# Binding the helical face of a Ruminococcus sigma factor

Target, a sigma factor from Ruminococcus or possibly one domain of it: MTKNTNEQLIQDNYRNVYALAHSLAKSYNLAFEAFEDLQKVGYISLIEQSKTFDENSGVPFWTYACKGVKLKMLEELRFILDTVSISPYLNKQIGKVRKIVSANAESNTSELIEIVSQILKISADKSEELLILSTKEKTRRCKKKRNKARGFPRYGSSRALIYHTAKKNYL

Starting minibinder: DEEEEELEEMEEFIEEGYEKFEEFMHFLQNDGYDPGDPDFERAFEAFMELRARLQLAEALLVIARRERR

Modelled complex:
Amino acid sequence: MTKNTNEQLIQDNYRNVYALAHSLAKSYNLAFEAFEDLQKVGYISLIEQSKTFDENSGVPFWTYACKGVKLKMLEELRFILDTVSISPYLNKQIGKVRKIVSANAESNTSELIEIVSQILKISADKSEELLILSTKEKTRRCKKKRNKARGFPRYGSSRALIYHTAKKNYL
Amino acid sequence: DEEEEELEEMEEFIEEGYEKFEEFMHFLQNDGYDPGDPDFERAFEAFMELRARLQLAEALLVIARRERR
């Protein structure tokens, strides 16, 4: 029962994870490899949460899981953004958020979300995203270098074209 | 022991999937891209779905091995 139930929860919801990773990759103009990195951490989170989910809670599984899945993706995105060039606009927004956090050191997370939302004139959801991305993480312990050729194509003209198509049509 | 055999079967499934993925990539490399070809668009959609399923299977394997330790 629990094994089959967990598998059903995962099969019913992995496309939601894909869609969320796609939305973030599009929003931050990420490369295809980064989109796949978001997917991987998202699927791991979904599976972990399927094992802790209480089906008797009266809450749909995706409602239960989606925030945790997104959090894991944003943590990975923070790492990705440290290793690639980001837009001047996003860099300015992160800088502003860090100043706001420093100025409000006694505020809790909900208060910070609201303050950032009001100052930057953005939605609460975007404010929360920026707060997570702006958190300074001095050490990324045990983050190993991604293996180069895990199903990732060798580059050539055809593979570059597939990349472009993926970015244009599905990212 | 039975659990280890299941994990090995999952690994073989994933490896076979990546082999089919590589064959598909070689096909696309050799035939080139034809903008607007509906057969290419269908093949690309199938490609993206295969990738997602392989990544999900890998995530399942990661968790299963972590629990076995």
């Amino acid at each position: 029962m629990t094994k089959n139930t967990n598998e059903q929860l995962i099969q019913d919801n992995y496309r939601n994870v894909y869609a969320l990773a796609h939305s973030l990759a599009k929003s931050y103009n990420l490369a295809f490899e980064a989109f796949e990195d978001l997917q991987k951490v998202g699927y791991i989170s979904l599976i972990e949460q399927s094992k802790t989910f209480d089906e008797n809670s009266g809450v749909p599984f995706w409602t239960y899981a989606c925030k945790g899945v997104k959090l894991k993706m944003l943590e990975e995105l923070r790492f990705i953004l440290d290793t690639v060039s980001i837009s001047p606009y996003l860099n300015k927004q992160i800088g502003k958020v860090r100043k706001i956090v420093s100025a409000n050191a006694e505020s809790n997370t909900s208060e910070l979300i609201e303050i950032v939302s009001q100052i930057l004139k953005i939605s609460a959801d975007k404010s929360e995203e920026l707060l997570i991305l702006s958190t300074k993480e001095k050490t990324r312990r045990c983050k190993k270098k991604r293996n180069k050729a895990r199903g990732f194509p060798r580059y050539g003209s055809s593979r570059a074209l597939i990349y472009h198509t993926a970015k244009k049509n599905y990212l | 022991d039975e659990e280890e055999e299941e994990l090995e079967e999952m690994e073989e499934f994933i490896e076979e999937g990546y082999e089919k993925f590589e064959e598909f990539m070689h096909f696309l490399q050799n035939d080139g891209y034809d903008p607007g070809d509906p057969d290419f668009e269908r093949a690309f959609e199938a490609f993206m779905e295969l990738r997602a399923r392989l990544q999900l299977a890998e995530a399942l394997l990661v968790i299963a091995r972590r629990e076995r330790r």

The binder has two helices joined by a loop. Its second helix lies across a nonpolar surface formed by target I10, Y14, Y18, F32, Y43, I44 and I47, with charged R15, E36, E48 and K51 around the rim. Its first helix, the loop and the start of the second helix meet a patch near the target's C terminus, from R159 to Y170.

All structures and changes in binding described here come from computation, not measurement. Each variant is built on the best design so far and compared with it, and every swap is in the binder.

## The charged rim and the ends of the interface

E49→D with L60→R is predicted to be helpful. On the second helix, the shorter D49 keeps the hydrogen bond to target Y14 and the salt bridge to R15, and now also packs against Y14. R60 still covers target I47, as the leucine did, while its charged tip reaches E7. Arginine plausibly suits this boundary between nonpolar and acidic surface. The binder also shifts, bringing its F21, M25 and Q29 against target L161 or I162, so neither swap can take sole credit. Both are carried forward.

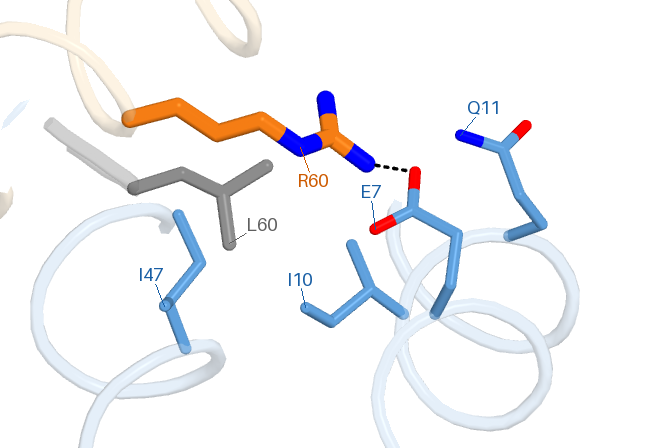
L60→R beside target E7, I10, Q11 and I47, with the old side chain in gray, the new one in orange and target residues in blue. In every panel, a dashed line is a polar contact in that particular model; only those that persist from model to model count as bonds in the text.

Q29→H and I63→V together are predicted to be harmless. Histidine rests on target L161 from the first helix, as glutamine did, and valine meets the same target I44 and I47 despite being a carbon smaller. With no clear gain, neither is adopted here.

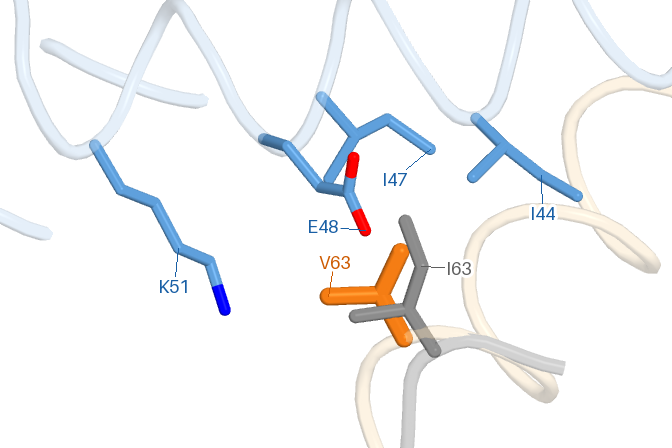
I63→V with target I44, I47, E48 and K51.

The prediction for D37→S with E67→D is also neutral. Loop position 37 has no lasting contact with the target in either form. Near the end of the second helix, D67 preserves the salt bridge to target K51, suggesting that either acid can reach this flexible lysine. The best design so far stands.

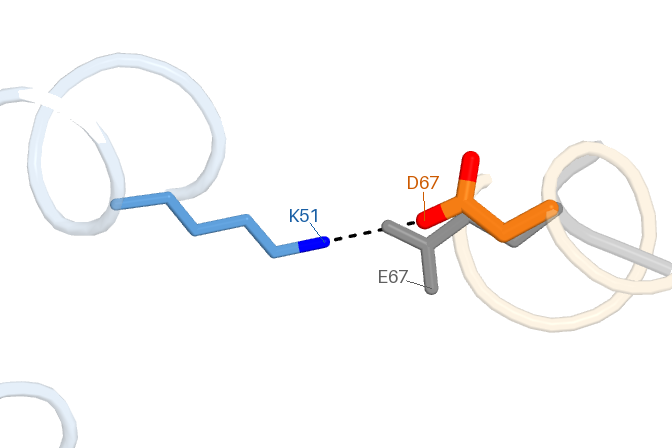
E67→D and target K51.

## The nonpolar faces of the two helices

E11→V, F44→D and M48→L are predicted to be harmful as a set. Position 11 stays clear of the target, and L48 keeps methionine's contact with target F32. The ring of F44, however, lay on target T165, A166 and Y170, whereas aspartate only grazes Y155 and R159. The binder moves, and its F21 and M25 lose their hold on the C-terminal patch. Trading an aromatic ring for a small charged group is the likeliest cause. The set is dropped.

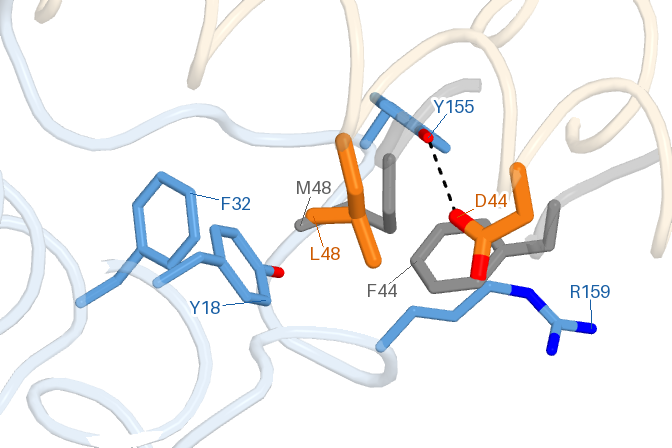
F44→D and M48→L with target Y18, F32, Y155 and R159, the old binder overlaid on the new pose.

Combining E15→M with L56→D is predicted to be severely harmful. No reliable binding arrangement emerges, so only the old contacts offer clues. Binder E15 merely brushed target F152, but L56 sat among target I10, Y14, Y43 and I47. Burying a carboxylate there would cost both nonpolar packing and hydration, which makes L56→D the main suspect. Neither swap is kept.

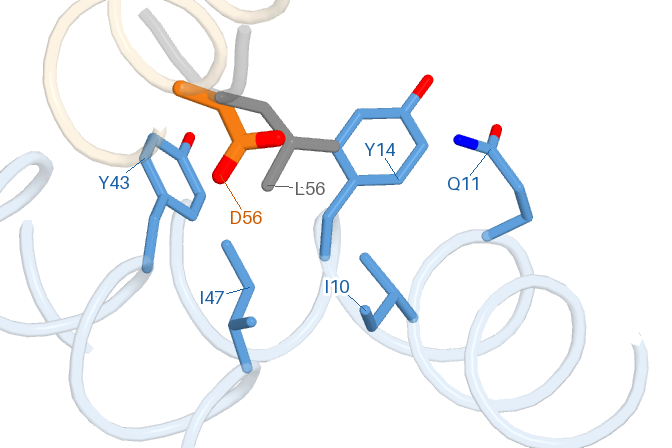
L56→D among target I10, Q11, Y14, Y43 and I47, with the variant placed in the earlier design's pose.

F47→Y with V62→P is likewise predicted to do great harm, and the complex cannot be modelled with confidence. Binder F47 had no steady target contact, while V62 packed against target I44. Proline lacks the backbone NH that a helix needs and may distort the second helix where it meets the target, although the tyrosine could also contribute. The pair is discarded.

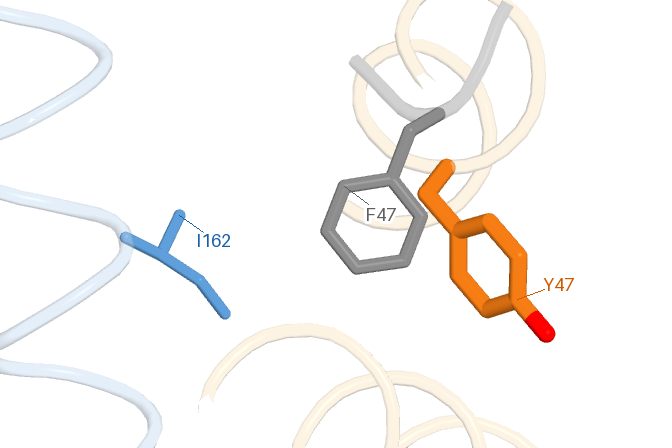
F47→Y and target I162, with the variant placed in the earlier design's pose.

## The middle of the second helix

The swaps F21→I, M48→Q and R51→L are predicted to be harmful together. I21 only skims target I162, where phenylalanine packed. Q48 gives up target F32 for a hydrogen bond to target Y18. L51 still touches F32 but cannot form arginine's salt bridge with target E36. Binder F40 and E41 gain contacts around target Y170, apparently too little to compensate. Any of the swaps could be responsible, and none is retained.

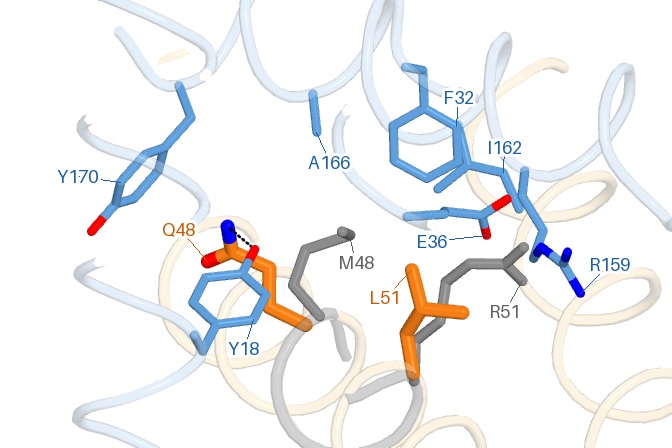
R51→L and M48→Q with target Y18, F32, E36, R159, I162, A166 and Y170.

D49→W paired with R51→Y is predicted to be harmful too. Tryptophan lies against target R15 and Y18 but forfeits the Y14 hydrogen bond and the R15 salt bridge. Tyrosine keeps target F32 and offers E36 a hydrogen bond in place of a charge pair. Nearby, binder Q55 loses its bond to the backbone of target E36 and its packing on Q39. Aromatic bulk seems a poor substitute for matched charges here, and the variant is set aside.

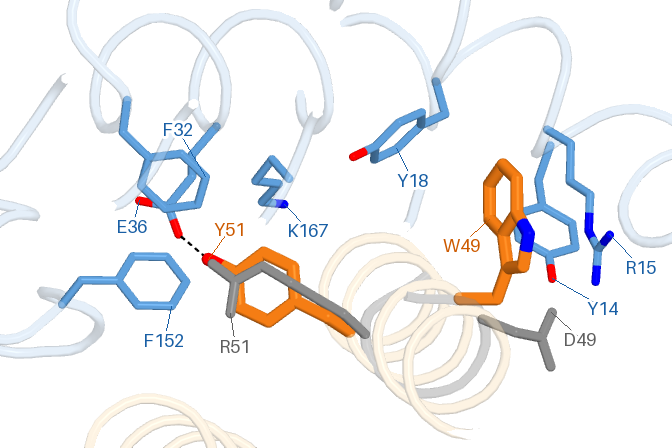
R51→Y and D49→W with target Y14, R15, Y18, F32 and E36, the old binder overlaid on the new pose.

For R51→Q, Q55→R and I63→V, the predicted effect is harmful. Q51 hydrogen-bonds to target E36 and Q39, and R55 takes over the E36 salt bridge while giving up the bond to its backbone. V63 keeps its contacts, as it did earlier. The binder shifts and its first helix loses packing on target L161 and I162. Moving the positive charge one turn along the helix thus appears not to reproduce the original fit. The best design so far is unchanged.

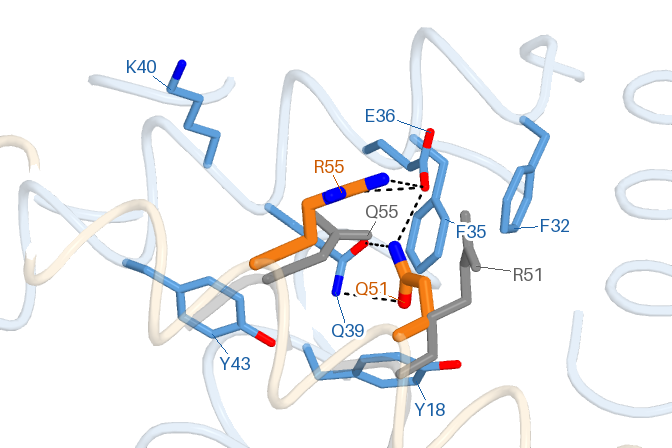
Q55→R and R51→Q with target Y18, F32, F35, E36, Q39, K40 and Y43.

## The edges of the site

E15→F, E45→P and R53→Q are predicted to be harmless overall. Binder F15 reaches target P153, and its neighbor I14 meets F152. P45 still touches target Y170 but loses a backbone hydrogen bond to it, while Q53 trades packing on target Y14 for hydrogen bonds to Q11 and Y14. Proline may be tolerated because it lies early in the second helix. The added contacts bring no net benefit, so the swaps are not kept.

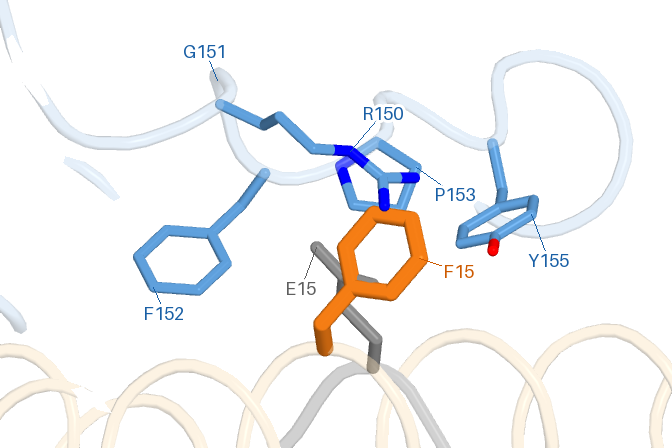
E15→F beside target R150, G151, F152, P153 and Y155.

Predicted binding is about the same after E45→V and R69→Q. Valine also packs on target Y170 without the backbone hydrogen bond, which again looks dispensable. Terminal position 69 remains away from the target. The first helix picks up contacts with target F152, G156 and S158 to no clear advantage, and the variant is not adopted.

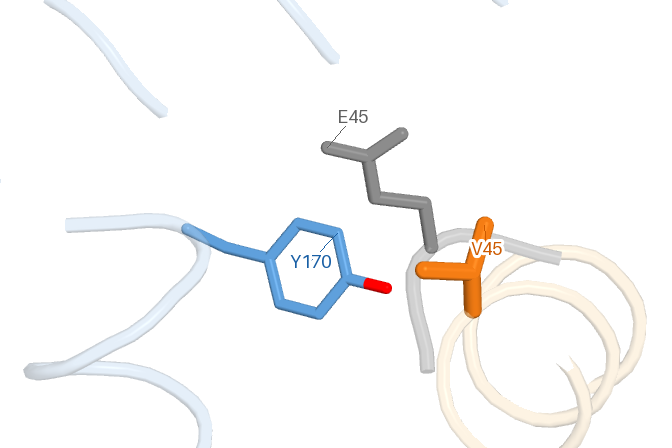
E45→V next to target Y170.

## Around target Y43, I44 and I47

F21→L, R51→K and A59→K are predicted to be very harmful, leaving no dependable model of the complex. The first two are chemically mild, although they alter residues that met target I162, F32 and E36. The third puts a long, charged chain where alanine's methyl group fitted against target Y43 and I44. Crowding there is a reasonable but unproven explanation. All three are dropped.

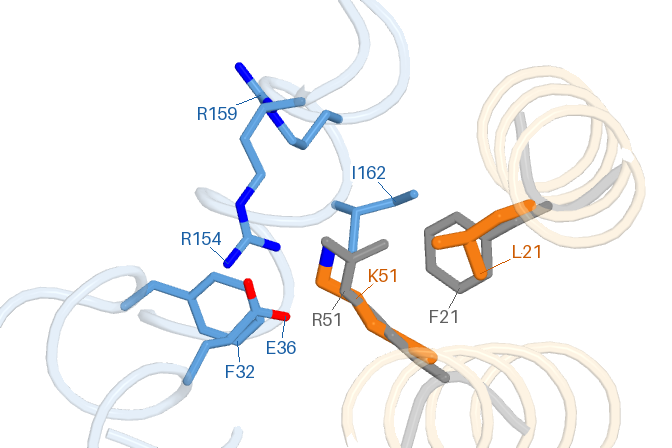
R51→K and F21→L with target F32, E36, R154, R159 and I162, the variant placed in the earlier design's pose.

Severe harm is also predicted for P35→R, A59→L and R60→K, again without a trustworthy bound structure. Loop residue P35 hardly touched target K168, and lysine preserves the charge with which R60 paired with target E7. Leucine at 59 is nonpolar, so if this position explains both failures, the problem is probably size. These swaps are left behind as well.

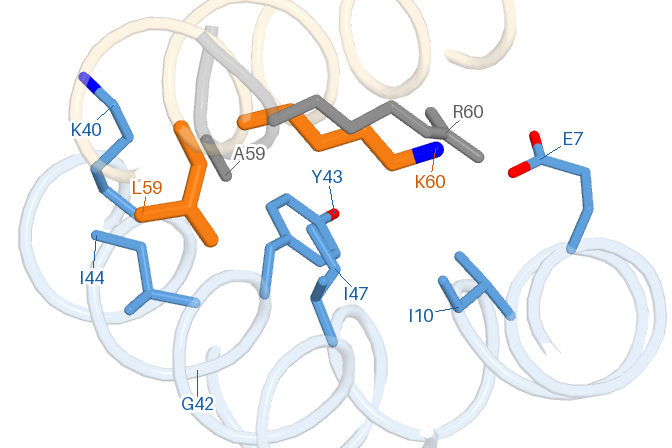
A59→L and R60→K with target E7, I10, K40, G42, Y43, I44 and I47, the variant placed in the earlier design's pose.

Q29→H, F47→L and I63→V are predicted to be helpful together. H29 stays on target L161, and V63 on target I44 and I47. That pair was neutral in the same background, so F47→L makes the difference, at least in their company. The contacts do not explain why: position 47 has no steady target partner before or after, and binder M25 and E45 actually lose packing on target L161 and Y170. Leucine may improve the binder's internal fit. All three swaps enter the best design so far.

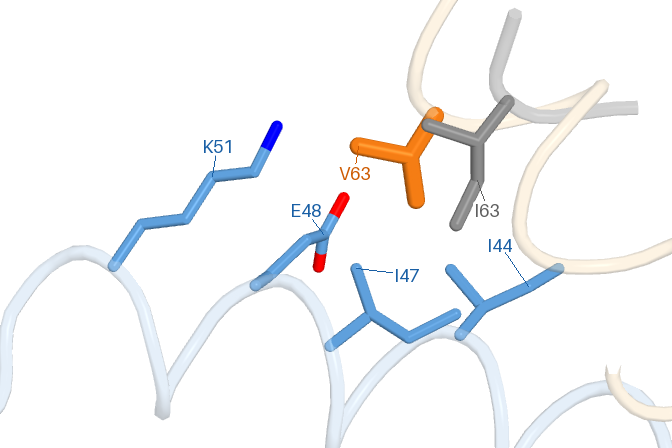
I63→V against target I44, I47, E48 and K51.

## The C-terminal patch and target E36 to K40

F44→Y, E45→D and R69→Q are predicted to be harmless. The binder repositions, and its ring at 44 leaves target A166, N169 and Y170 for F152 and P153. D45 loses glutamate's faint touch on Y170, and Q69 stays unengaged. Binder F24, F27 and L28 gain packing on target T165 or I162 as M25 and H29 lose theirs. This patch seems to accept more than one nonpolar arrangement. The variant is not taken forward.

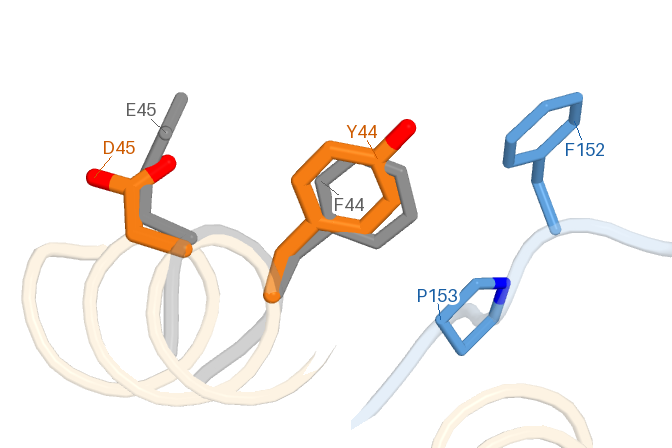
F44→Y and E45→D with target F152 and P153, the old binder overlaid on the new pose.

With F21→Q, E45→D and Q55→T, the prediction is harmful. Position 21, by now free of steady contacts, only brushes target A149, R150 and F152, and D45 again has no partner. T55 packs on target Q39, K40 and Y43 but lacks glutamine's hydrogen bonds to Q39 and the E36 backbone. The binder shifts toward target R150, and its D49 and L56 lose contacts with target Y14 and I47, respectively. The set is rejected.

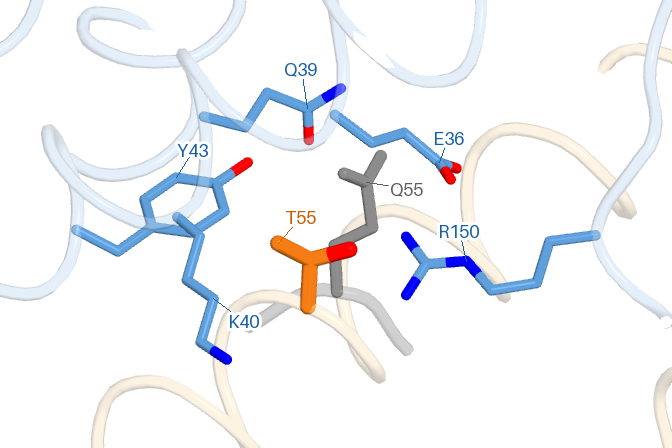
Q55→T with target E36, Q39, K40, Y43 and R150.

E3→L with Q55→T is predicted to be harmful as well. Position 3 has no steady target contact in either form, which points to the threonine. It is probably too short to reach glutamine's hydrogen-bond partners, and its branched side chain is less suited to a helix. Binder L56 again loses target I47, and a new salt bridge from binder E58 to target K40 does not make up the deficit. Neither swap is kept.

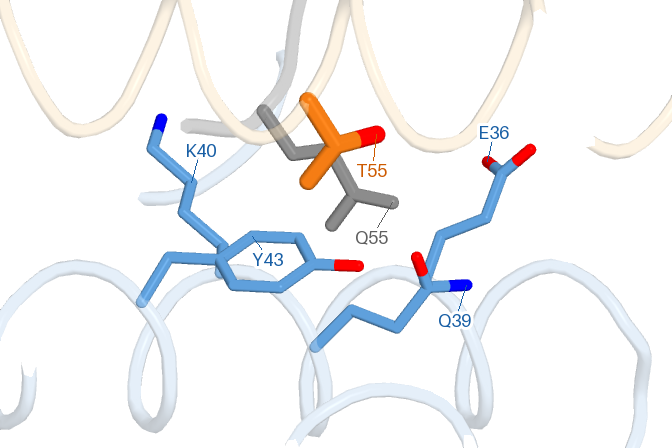
Q55→T beside target E36, Q39, K40 and Y43.

## What this target wants

The best design overall carries Q29→H, F47→L, E49→D, L60→R and I63→V. Its interface is modelled with confidence, and it is predicted to bind far better than the starting design.

Final sequence: DEEEEELEEMEEFIEEGYEKFEEFMHFLHNDGYDPGDPDFERAFEALMDLRARLQLAEARLVVARRERR

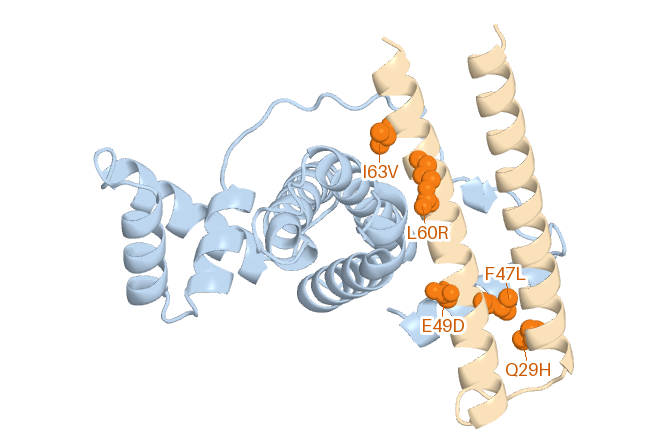
The whole final complex, with the target in pale blue, the binder in pale orange and side chains that differ from the start as orange spheres.

The predictions favor an unbroken second helix with a closely fitted nonpolar center, though most positions were changed only alongside others. That means leucine at binder 56 among target I10, Y14, Y43 and I47, a small alanine at 59, and aliphatic residues at 62 and 63 over target I44. Binder A52 and M48 continue this surface onto target Y18 and F32.

Around that center, they favor matched polar groups: an acid at binder 49 for target Y14 and R15, arginine at 51 for E36, arginine at 60 for E7, and an acid at 67 for K51. Binder R66, never varied, pairs with target E48. Glutamine is preferred at 55, where it reaches target Q39 and the E36 backbone.

The C-terminal patch looks more adaptable, accepting an aromatic ring at binder 44 along with first-helix packing on target L161 and I162. Leucine is favored over phenylalanine at binder 47, while 37, 45 and 69 appear permissive. The predictions argue against charge at 44 or 56, bulk at 59, proline at 62, threonine at 55, and giving up the charge pairs at 49 and 51 for extra packing.